# Side-chain substitutions in a minibinder against a Sulfolobaceae PIN domain protein

A helical protein surface that mixes aromatic and aliphatic side chains with charged ones poses a chemical problem. A binder has to cover the nonpolar groups while leaving the charged groups either paired or in water. The site considered here, on a PIN domain-containing protein from Sulfolobaceae, is such a surface, and the binder is an 84-residue helical miniprotein. All structures and effects on binding are estimates from a structure prediction model, and none has been measured.

Target sequence: MHIIFDTSGFLSGLQLSLDRVYTTQEVINEIKDKYSRFNLEIAISSGKVIIMKPSTRSVEKVTKVLNLTKERKLSNTDISVIALALDLQPSIVFTDDLSVQNILKQLGIQFSSVKINKKVEKSFKFKYVCVNCKREFNIDHGECPYCGGKVVKRRIME

Starting binder sequence: NEDDFEEEEKEEFEEFKKEFEELLEELKEYFPDFPDSEDYKLFQSYRNIYLKYGDDIEAFVFSKESFYEMLESLKEILEKLKNQ

This is the structural model for those sequences.
């Protein structure tokens, strides 16, 4: 199952919780903020994010479906994501864009909500981390029970 | 807010930078012998990313998992190179 992100997936940072994500250069080009760029560059370097170009055939197929529907306002970025999902079947697209979801349904491609997946991740709003061994705890031990290092509280960006 | 950083966060940041930079310097001594390896390519990428973001405490605090992922990956590479 190939997991494909639109821009919102990367703005949420959800790729950090996943082993491998596919996307297009058009999506990458839309991400401008410093923290999303940093997280993205790390993920690309480590192989967690793979940039692929959708085939011309799939782009044409998506374009034809769009011309037959009332969903004429999809961007070139949206088209690239849907076309890549056609190429990489079996695939699932992480998106909250209703127009994109509608086209994915017509093409028989699965999708999942970025917002819902992020809510599952949000259960960790802060954590306690050992500065020496980097182990994470839900309780403030003060001193790491494994290595004796200092345990500190860390904020999580919402 | 730049002013929201606690002293412990600033101390951790300075400790991270020191450790990361020492690791980069040590790795530089090994890599002239392995210029085409995948490990060298990853080292170059993380060095370039560190040059962009490594002196930014806000990036460190809000993206800490990614910073430590870089550090641990490079430590693993160094250990591999020392065993050759």
């Amino acid at each position: 199952m190939h997991i494909i992100f639109d821009t919102s997936g990367f703005l949420s940072g959800l790729q950090l919780s996943l082993d491998r994500v596919y996307t297009t250069q058009e999506v990458i080009n839309e991400i401008k903020d410093k923290y999303s760029r940093f997280n993205l560059e790390i993920a690309i370097s480590s192989g967690k994010v793979i940039i692929m170009k959708p085939s011309t055939r799939s782009v044409e197929k998506v374009t034809k479906v769009l011309n037959l529907t009332k969903e004429r306002k999809l961007s070139n970025t949206d088209i690239s994501v849907i076309a890549l999902a056609l190429d990489l079947q079996p695939s699932i697209v992480f998106t909250d864009d209703l127009s994109v979801q509608n086209i994915l349904k017509q093409l028989g491609i699965q999708f999942s909500s970025v917002k819902i997946n992020k809510k599952v991740e949000k259960s960790f709003k802060f954590k306690y981390v050992c500065v020496n061994c980097k182990r994470e705890f839900n309780i403030d031990h003060g001193e790491c029970p494994y290595c004796g290092g200092k345990v500190v509280k860390r904020r999580i960006m919402e | 807010n730049e002013d929201d950083f606690e002293e412990e966060e600033k101390e951790e940041f300075e400790e991270f930078k020191k450790e990361f930079e020492e690791l980069l310097e040590e790795l530089k001594e090994y890599f002239p012998d392995f210029p085409d390896s995948e490990d060298y390519k990853l080292f170059q990428s993380y060095r370039n990313i560190y040059l962009k973001y490594g002196d930014d405490i806000e990036a460190f605090v809000f993206s800490k998992e990614s910073f430590y992922e870089m550090l641990e990956s490079l430590k693993e590479i160094l250990e591999k190179l020392k065993n050759q």

The starting binder faces the target helix bearing Lys34, Tyr35, Phe38, Asn39, Glu41, Ile42 and Ser45, mainly through its own second, third and fourth helices. Each round modifies the best design so far and is compared with it.

## 1. Lys64Glu

Binder Lys64, in the fourth helix, has no stable contact with the target. The Lys64Glu variant is predicted to bring neither gain nor loss, and it is set aside. Glu64 forms a salt bridge with target Arg154, but an ion pair at the rim probably offers little over leaving both charges hydrated.

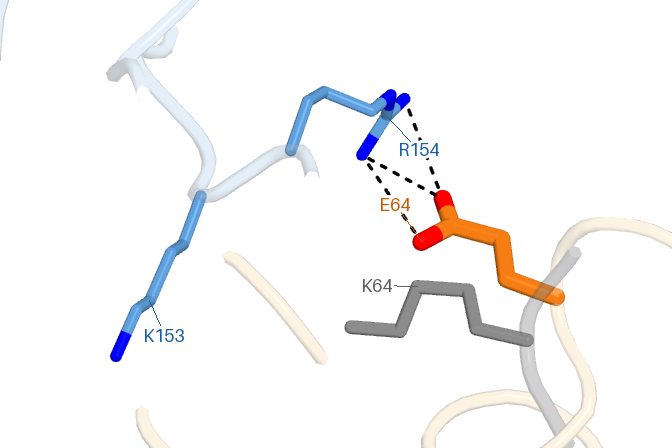
Lys64Glu beside target Lys153 and Arg154, with the old side chain in gray, the new one in orange and target residues in blue. These views use one predicted model apiece and draw its polar contacts as dashes; the description keeps to bonds found in a majority of the models.

## 2. Glu8Asp

Binder Glu8, in the first helix, does not engage the target. The Glu8Asp variant's modelled grip is no tighter or looser than before, so Glu8 stays. Aspartate keeps the charge on a shorter side chain and likewise finds no partner.

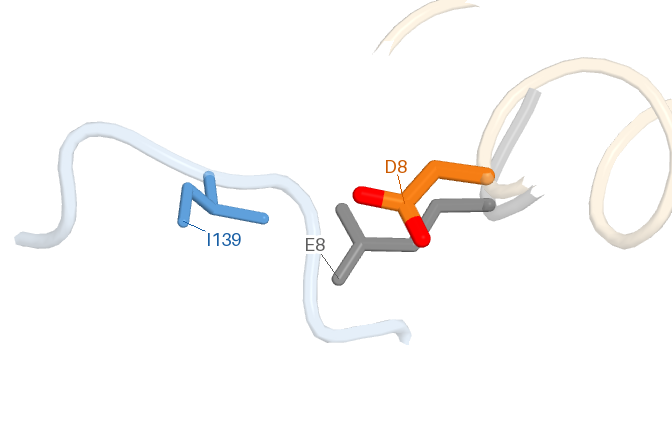
Glu8Asp near target Ile139, with the old binder superposed on the new pose.

## 3. Tyr53Asp/Ser63Gln

Binder Tyr53, in the second helix, rests against target Lys34 and Phe38 and hydrogen-bonds to Glu41. Binder Ser63, in the loop before the fourth helix, touches Phe38. One would expect the Tyr53Asp/Ser63Gln variant to bind more weakly than the best design so far, and it is discarded.

Asp53 still meets Phe38, but it loses the Lys34 contact and the hydrogen bond and sets a negative charge near Glu41. Gln63 lies against target Tyr35 and Asn39, hydrogen-bonding to the latter. The binder shifts, and its Phe62 leaves Tyr35. Exchanging an aromatic hydrogen-bond donor for a repelled carboxylate is a plausible cause, although the two substitutions are not tested separately.

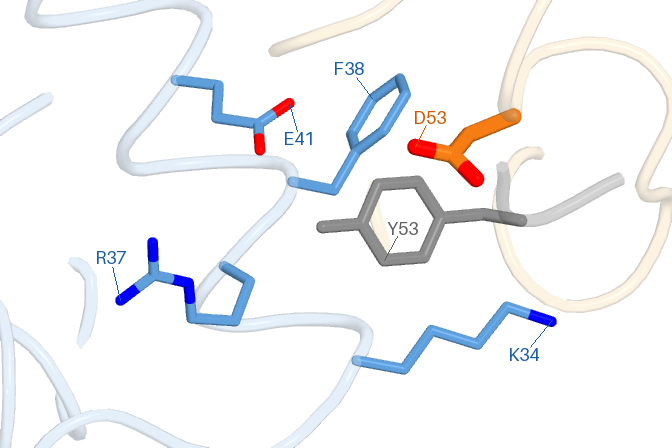
Tyr53Asp among target Lys34, Arg37, Phe38 and Glu41.

## 4. Met70Ile

Binder Met70, in the fourth helix, spans target Phe38 and Ile42. The Met70Ile variant is computed to be roughly neutral and is not adopted. The shorter, branched side chain reaches only Ile42, and binder Tyr46 loses its own contact with that residue. The remaining nonpolar packing apparently suffices.

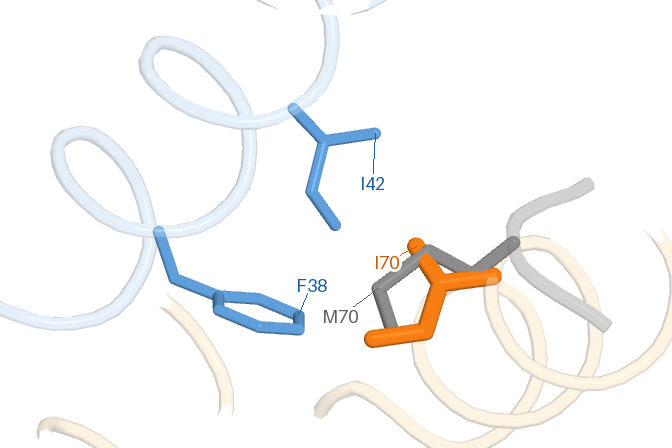
Met70Ile beside target Phe38 and Ile42.

## 5. Glu69Ile

Binder Glu69, also in the fourth helix, forms a salt bridge with target Lys48. The Glu69Ile variant's predicted hold on the target is about as firm as before, and Glu69 remains. Ile69 gives up the ion pair and leans on target Ile42, an exchange that seems to be about even.

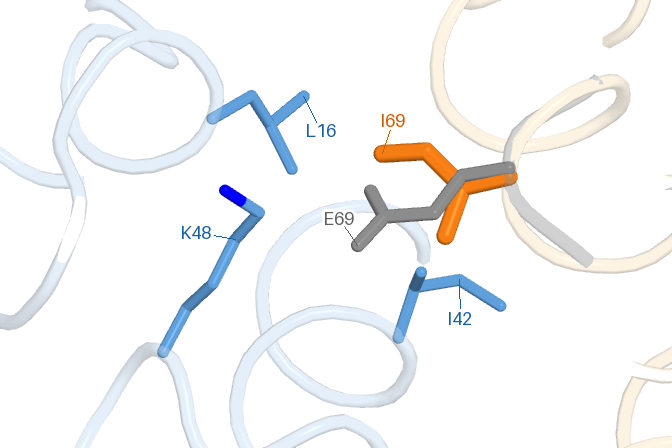
Glu69Ile with target Leu16, Ile42 and Lys48, the old binder superposed on the new pose.

## 6. Ser66Leu

Binder Ser66, in the fourth helix, touches target Phe38 and hydrogen-bonds to Asn39. The Ser66Leu variant is expected to bind about as tightly as the best design so far and is not retained. Leu66 contacts target Leu16, Phe38, Asn39 and Ile42, but the hydrogen bond is gone, the binder moves, and its Glu58 no longer rests on Tyr35. The cost of accommodating leucine may offset the added packing.

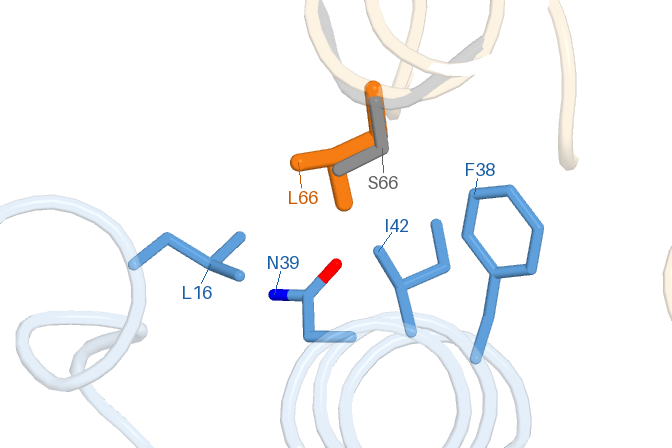
Ser66Leu among target Leu16, Phe38, Asn39 and Ile42, with the old binder superposed on the new pose.

## 7. Tyr68Asp

Binder Tyr68 belongs to the fourth helix but makes no lasting target contact. The prediction for the Tyr68Asp variant shows no real gain or loss, so the tyrosine stays. The pose changes, yet Asp68 also remains clear of the target, which may be why so different a side chain is tolerated.

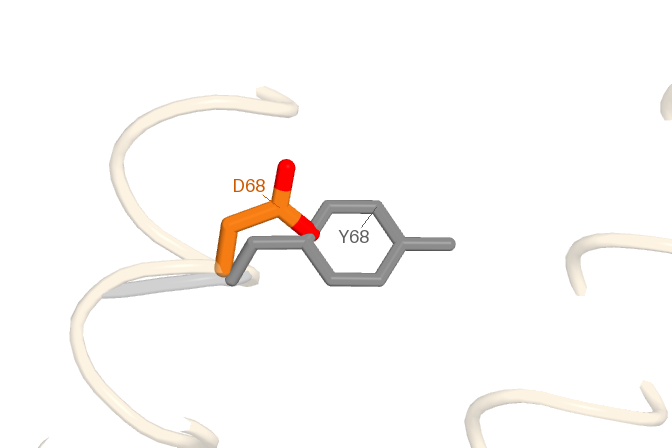
Tyr68Asp, with the old binder superposed on the new pose and no target residue near enough to draw.

## 8. Tyr46Ile

Binder Tyr46, in the second helix, lies against target Ile42 and Ser45. The Tyr46Ile variant's computed grip is essentially unchanged, and the substitution is not taken forward. Ile46 makes no stable target contact and the binder repositions. The contacts do not explain why this loss costs so little.

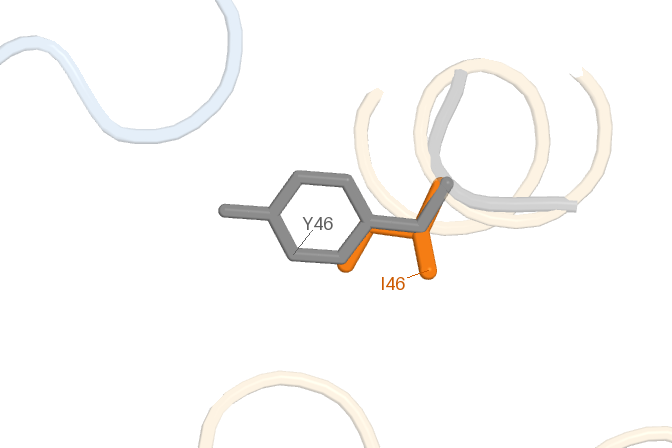
Tyr46Ile, with the old binder superposed on the new pose and no target residue within drawing range.

## 9. Glu69Gln

This substitution removes the charge of binder Glu69, the partner of target Lys48, while preserving its size. One would expect the Glu69Gln variant to bind about as well as the best design so far, which stays in place. Gln69 hydrogen-bonds to target Ser46 instead. As in round 5, the salt bridge appears replaceable.

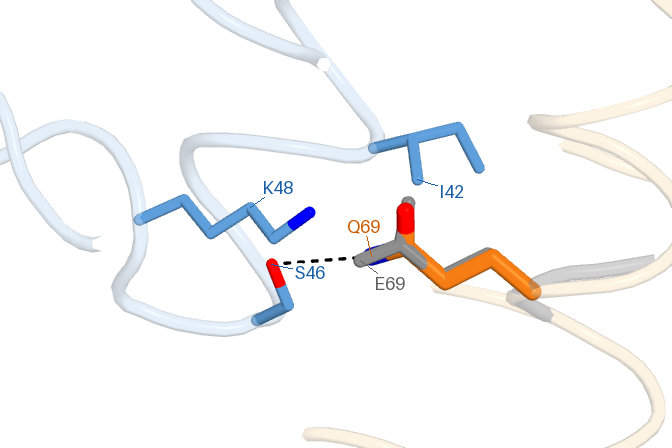
Glu69Gln near target Ile42, Ser46 and Lys48, with the old binder superposed on the new pose.

## 10. Glu69Phe

Here an aromatic ring replaces binder Glu69 and its ion pair with target Lys48. The Glu69Phe variant is predicted to bind better and becomes the best design so far.

Phe69 packs against target Leu16, Ile42, Ser46 and Lys48. The binder settles into a new pose, in which its Glu58 pairs with target Lys153 and its Phe62 meets target Phe126. Since isoleucine brings no gain here, nonpolar character alone seems insufficient. A broad ring probably covers more of this patch, and the repositioning may also contribute.

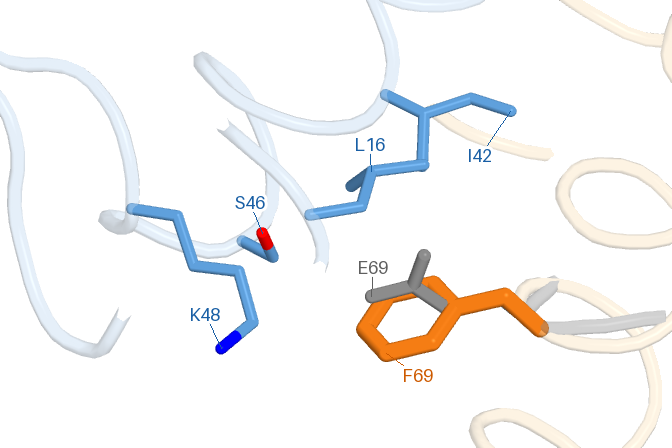
Glu69Phe against target Leu16, Ile42, Ser46 and Lys48, with the old binder superposed on the new pose.

## 11. Lys52Glu

Binder Lys52, in the second helix, forms a salt bridge with target Glu41. On the Phe69 design, the Lys52Glu variant's modelled grip is neither tighter nor looser, and Lys52 is retained. Glu52 sits near the like-charged Glu41, while the pose shifts and the backbone of binder Val61 gains a hydrogen bond to target Arg155. That bond may compensate, or water may screen the repulsion.

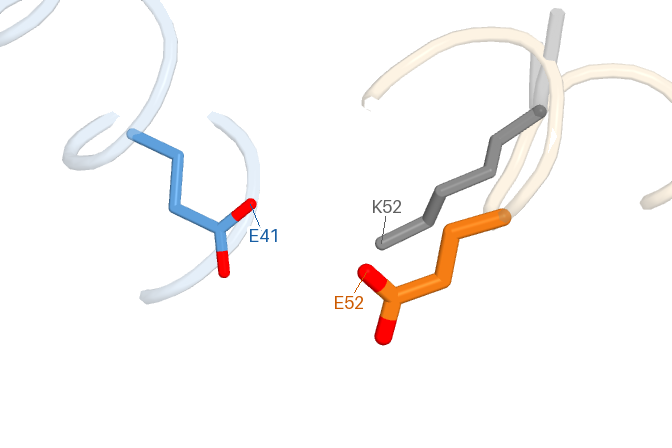
Lys52Glu next to target Glu41.

## 12. Ser66Gly

Glycine removes the side chain of binder Ser66, which touches target Phe38 and hydrogen-bonds to Asn39. The Ser66Gly variant is expected to bind more tightly than the best design so far, and it is carried forward together with Phe69.

Gly66 only grazes target Leu16, Phe38, Asn39 and Ile42. Binder Leu42 gains a contact with target Ser46, and binder Tyr46 hydrogen-bonds to the backbone of target Ile42. Meanwhile, binder Glu58 parts from Lys153 and Phe69 from Ser46. Glycine usually destabilizes a helix, but here it may let the surrounding residues fit more closely. Leucine's neutral result, obtained before Phe69 was present, suggests that bulk is tolerated at this position without being useful.

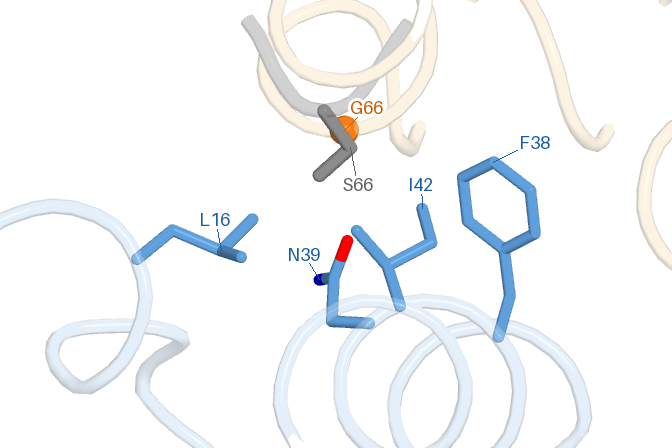
Ser66Gly facing target Leu16, Phe38, Asn39 and Ile42.

## 13. Asn1Ser

Binder Asn1, at the amino terminus, has no persistent target contact. The Asn1Ser variant yields no predicted gain or loss and is left behind. Ser1 is equally unengaged. Binder Glu58 and Phe62 both pick up contacts with target Lys153, which this terminal substitution does not readily explain.

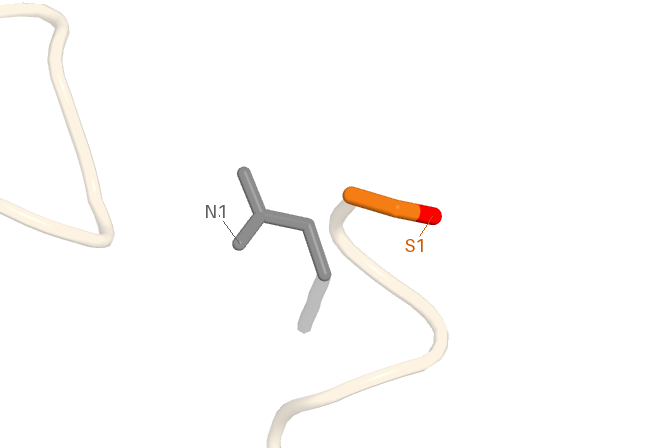
Asn1Ser, with no target residue close enough to be shown.

## 14. Ala59Val/Ser63Glu

Binder Ala59, in the third helix, only brushes target Tyr35, while binder Ser63 touches Phe38. The Ala59Val/Ser63Glu variant's predicted grip is tighter than before, and both substitutions join Gly66 and Phe69 in the best design so far.

Val59 fits against target Lys34, Tyr35 and Phe38. Glu63 lies along Tyr35 and Phe38 and hydrogen-bonds to Asn39, the former partner of binder Ser66. Binder Tyr53 adds packing against Glu41, whereas the contacts gained by binder Leu42 and Tyr46 in round 12 disappear. Fuller coverage of the target's aromatic rings is a likely reason, but neither substitution can be credited alone. Gln63 also bonds to Asn39 in the weaker prediction of round 3, so such a bond does not guarantee a gain.

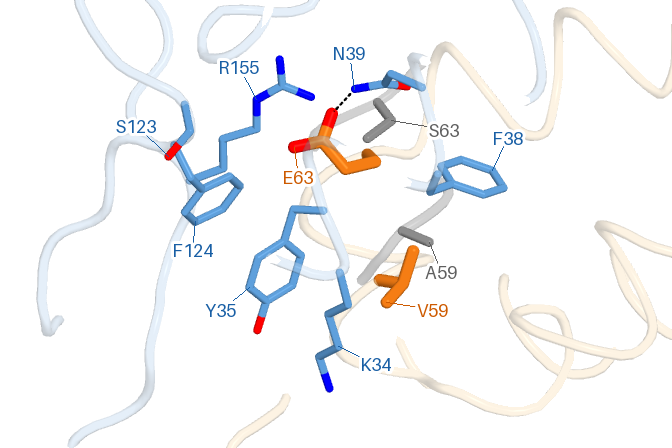
Ala59Val/Ser63Glu with target Lys34, Tyr35, Phe38 and Asn39, and nearby Ser123, Phe124 and Arg155.

## 15. Phe62Val

Binder Phe62, in the third helix, now contacts target Tyr35, Phe124 and Arg155. One would expect the Phe62Val variant to bind about as tightly as the best design so far, and Phe62 stays. Val62 loses Arg155 but keeps Tyr35 and Phe124, suggesting that a smaller nonpolar group is adequate here.

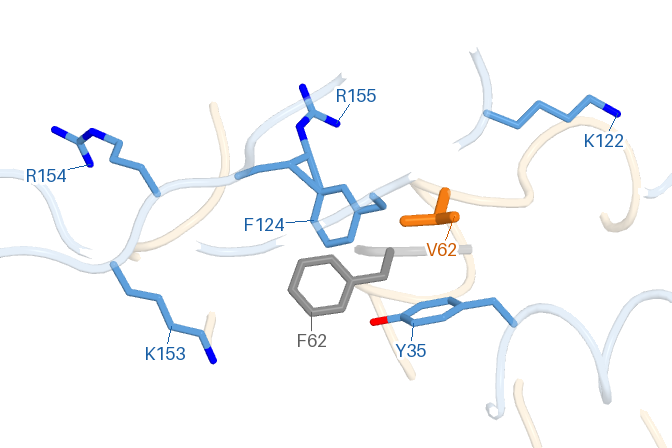
Phe62Val near target Tyr35, Phe124 and Arg155.

## 16. Glu6His/Phe62Tyr

Binder Glu6, in the amino-terminal loop, has no stable target contact, while binder Phe62 meets Tyr35, Phe124 and Arg155. The Glu6His/Phe62Tyr variant is computed to give no net gain or loss, and neither substitution is kept. His6 touches target Val131 and hydrogen-bonds to Arg154, as does the backbone of binder Asp4. Tyr62 retains Tyr35 and Arg155 but loses Phe124. The effects may cancel, or each may simply be small.

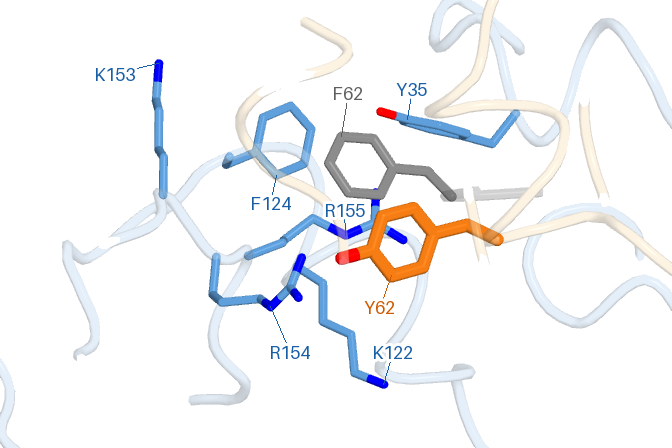
Phe62Tyr near target Tyr35, Phe124 and Arg155.

## 17. Phe69Tyr

Binder Phe69 at this stage rests on target Ile42, Ser46 and Lys48. The Phe69Tyr variant's modelled hold is about the same as before, so phenylalanine remains. Tyr69 keeps Ile42 and Lys48 but loses Ser46, and its hydroxyl finds no hydrogen-bond partner on the target. The shared ring seems to be the useful feature.

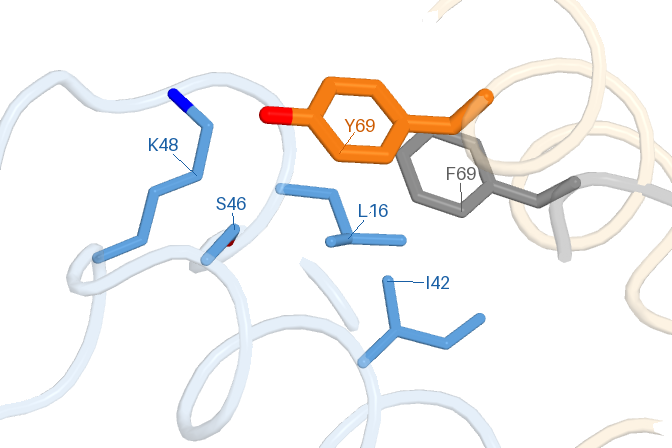
Phe69Tyr beside target Leu16, Ile42, Ser46 and Lys48.

## The final design and what the target favors

The best design overall comes from round 14 and carries Ala59Val/Ser63Glu/Ser66Gly/Glu69Phe. It is predicted to bind far better than the starting design, and its interface is modelled with confidence.

Final binder sequence: NEDDFEEEEKEEFEEFKKEFEELLEELKEYFPDFPDSEDYKLFQSYRNIYLKYGDDIEVFVFEKEGFYFMLESLKEILEKLKNQ

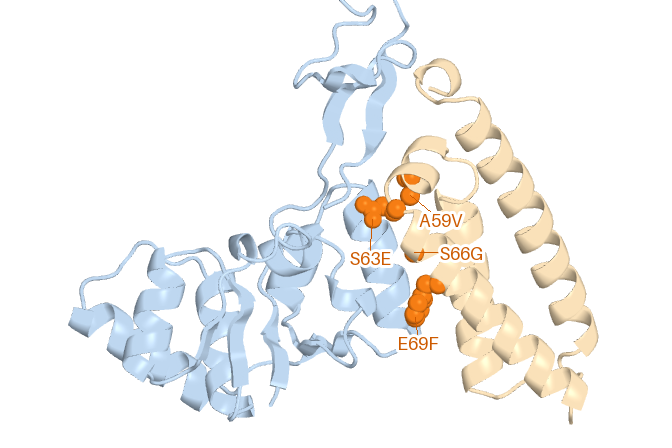
The final complex, with the target in pale blue, the binder in pale orange and the side chains that differ from the start as orange spheres.

The predictions favor close, largely nonpolar coverage of target Tyr35, Phe38 and Ile42. Binder Ile49, Tyr53, Val59, Phe62, Phe67, Phe69 and Met70 supply much of it, although Ile49 and Phe67 are never varied. Position 69 does best with an aromatic ring, phenylalanine or tyrosine, and with that ring present position 66 prefers glycine to serine. Valine at 59 and glutamate at 63 are favored as a pair, covering the target's rings and bonding to Asn39. Positions 46, 62 and 70 tolerate smaller nonpolar side chains.

Polar contacts border this core, with binder Asp56 and Glu58 pairing with target Lys34, and binder Lys52 and Tyr53 engaging target Glu41. The predictions favor keeping Tyr53 and avoiding aspartate there, although that evidence comes from a double substitution. They give little reason to pursue salt bridges at the rim, as at binder positions 52 and 64, or to alter residues that stay clear of the target.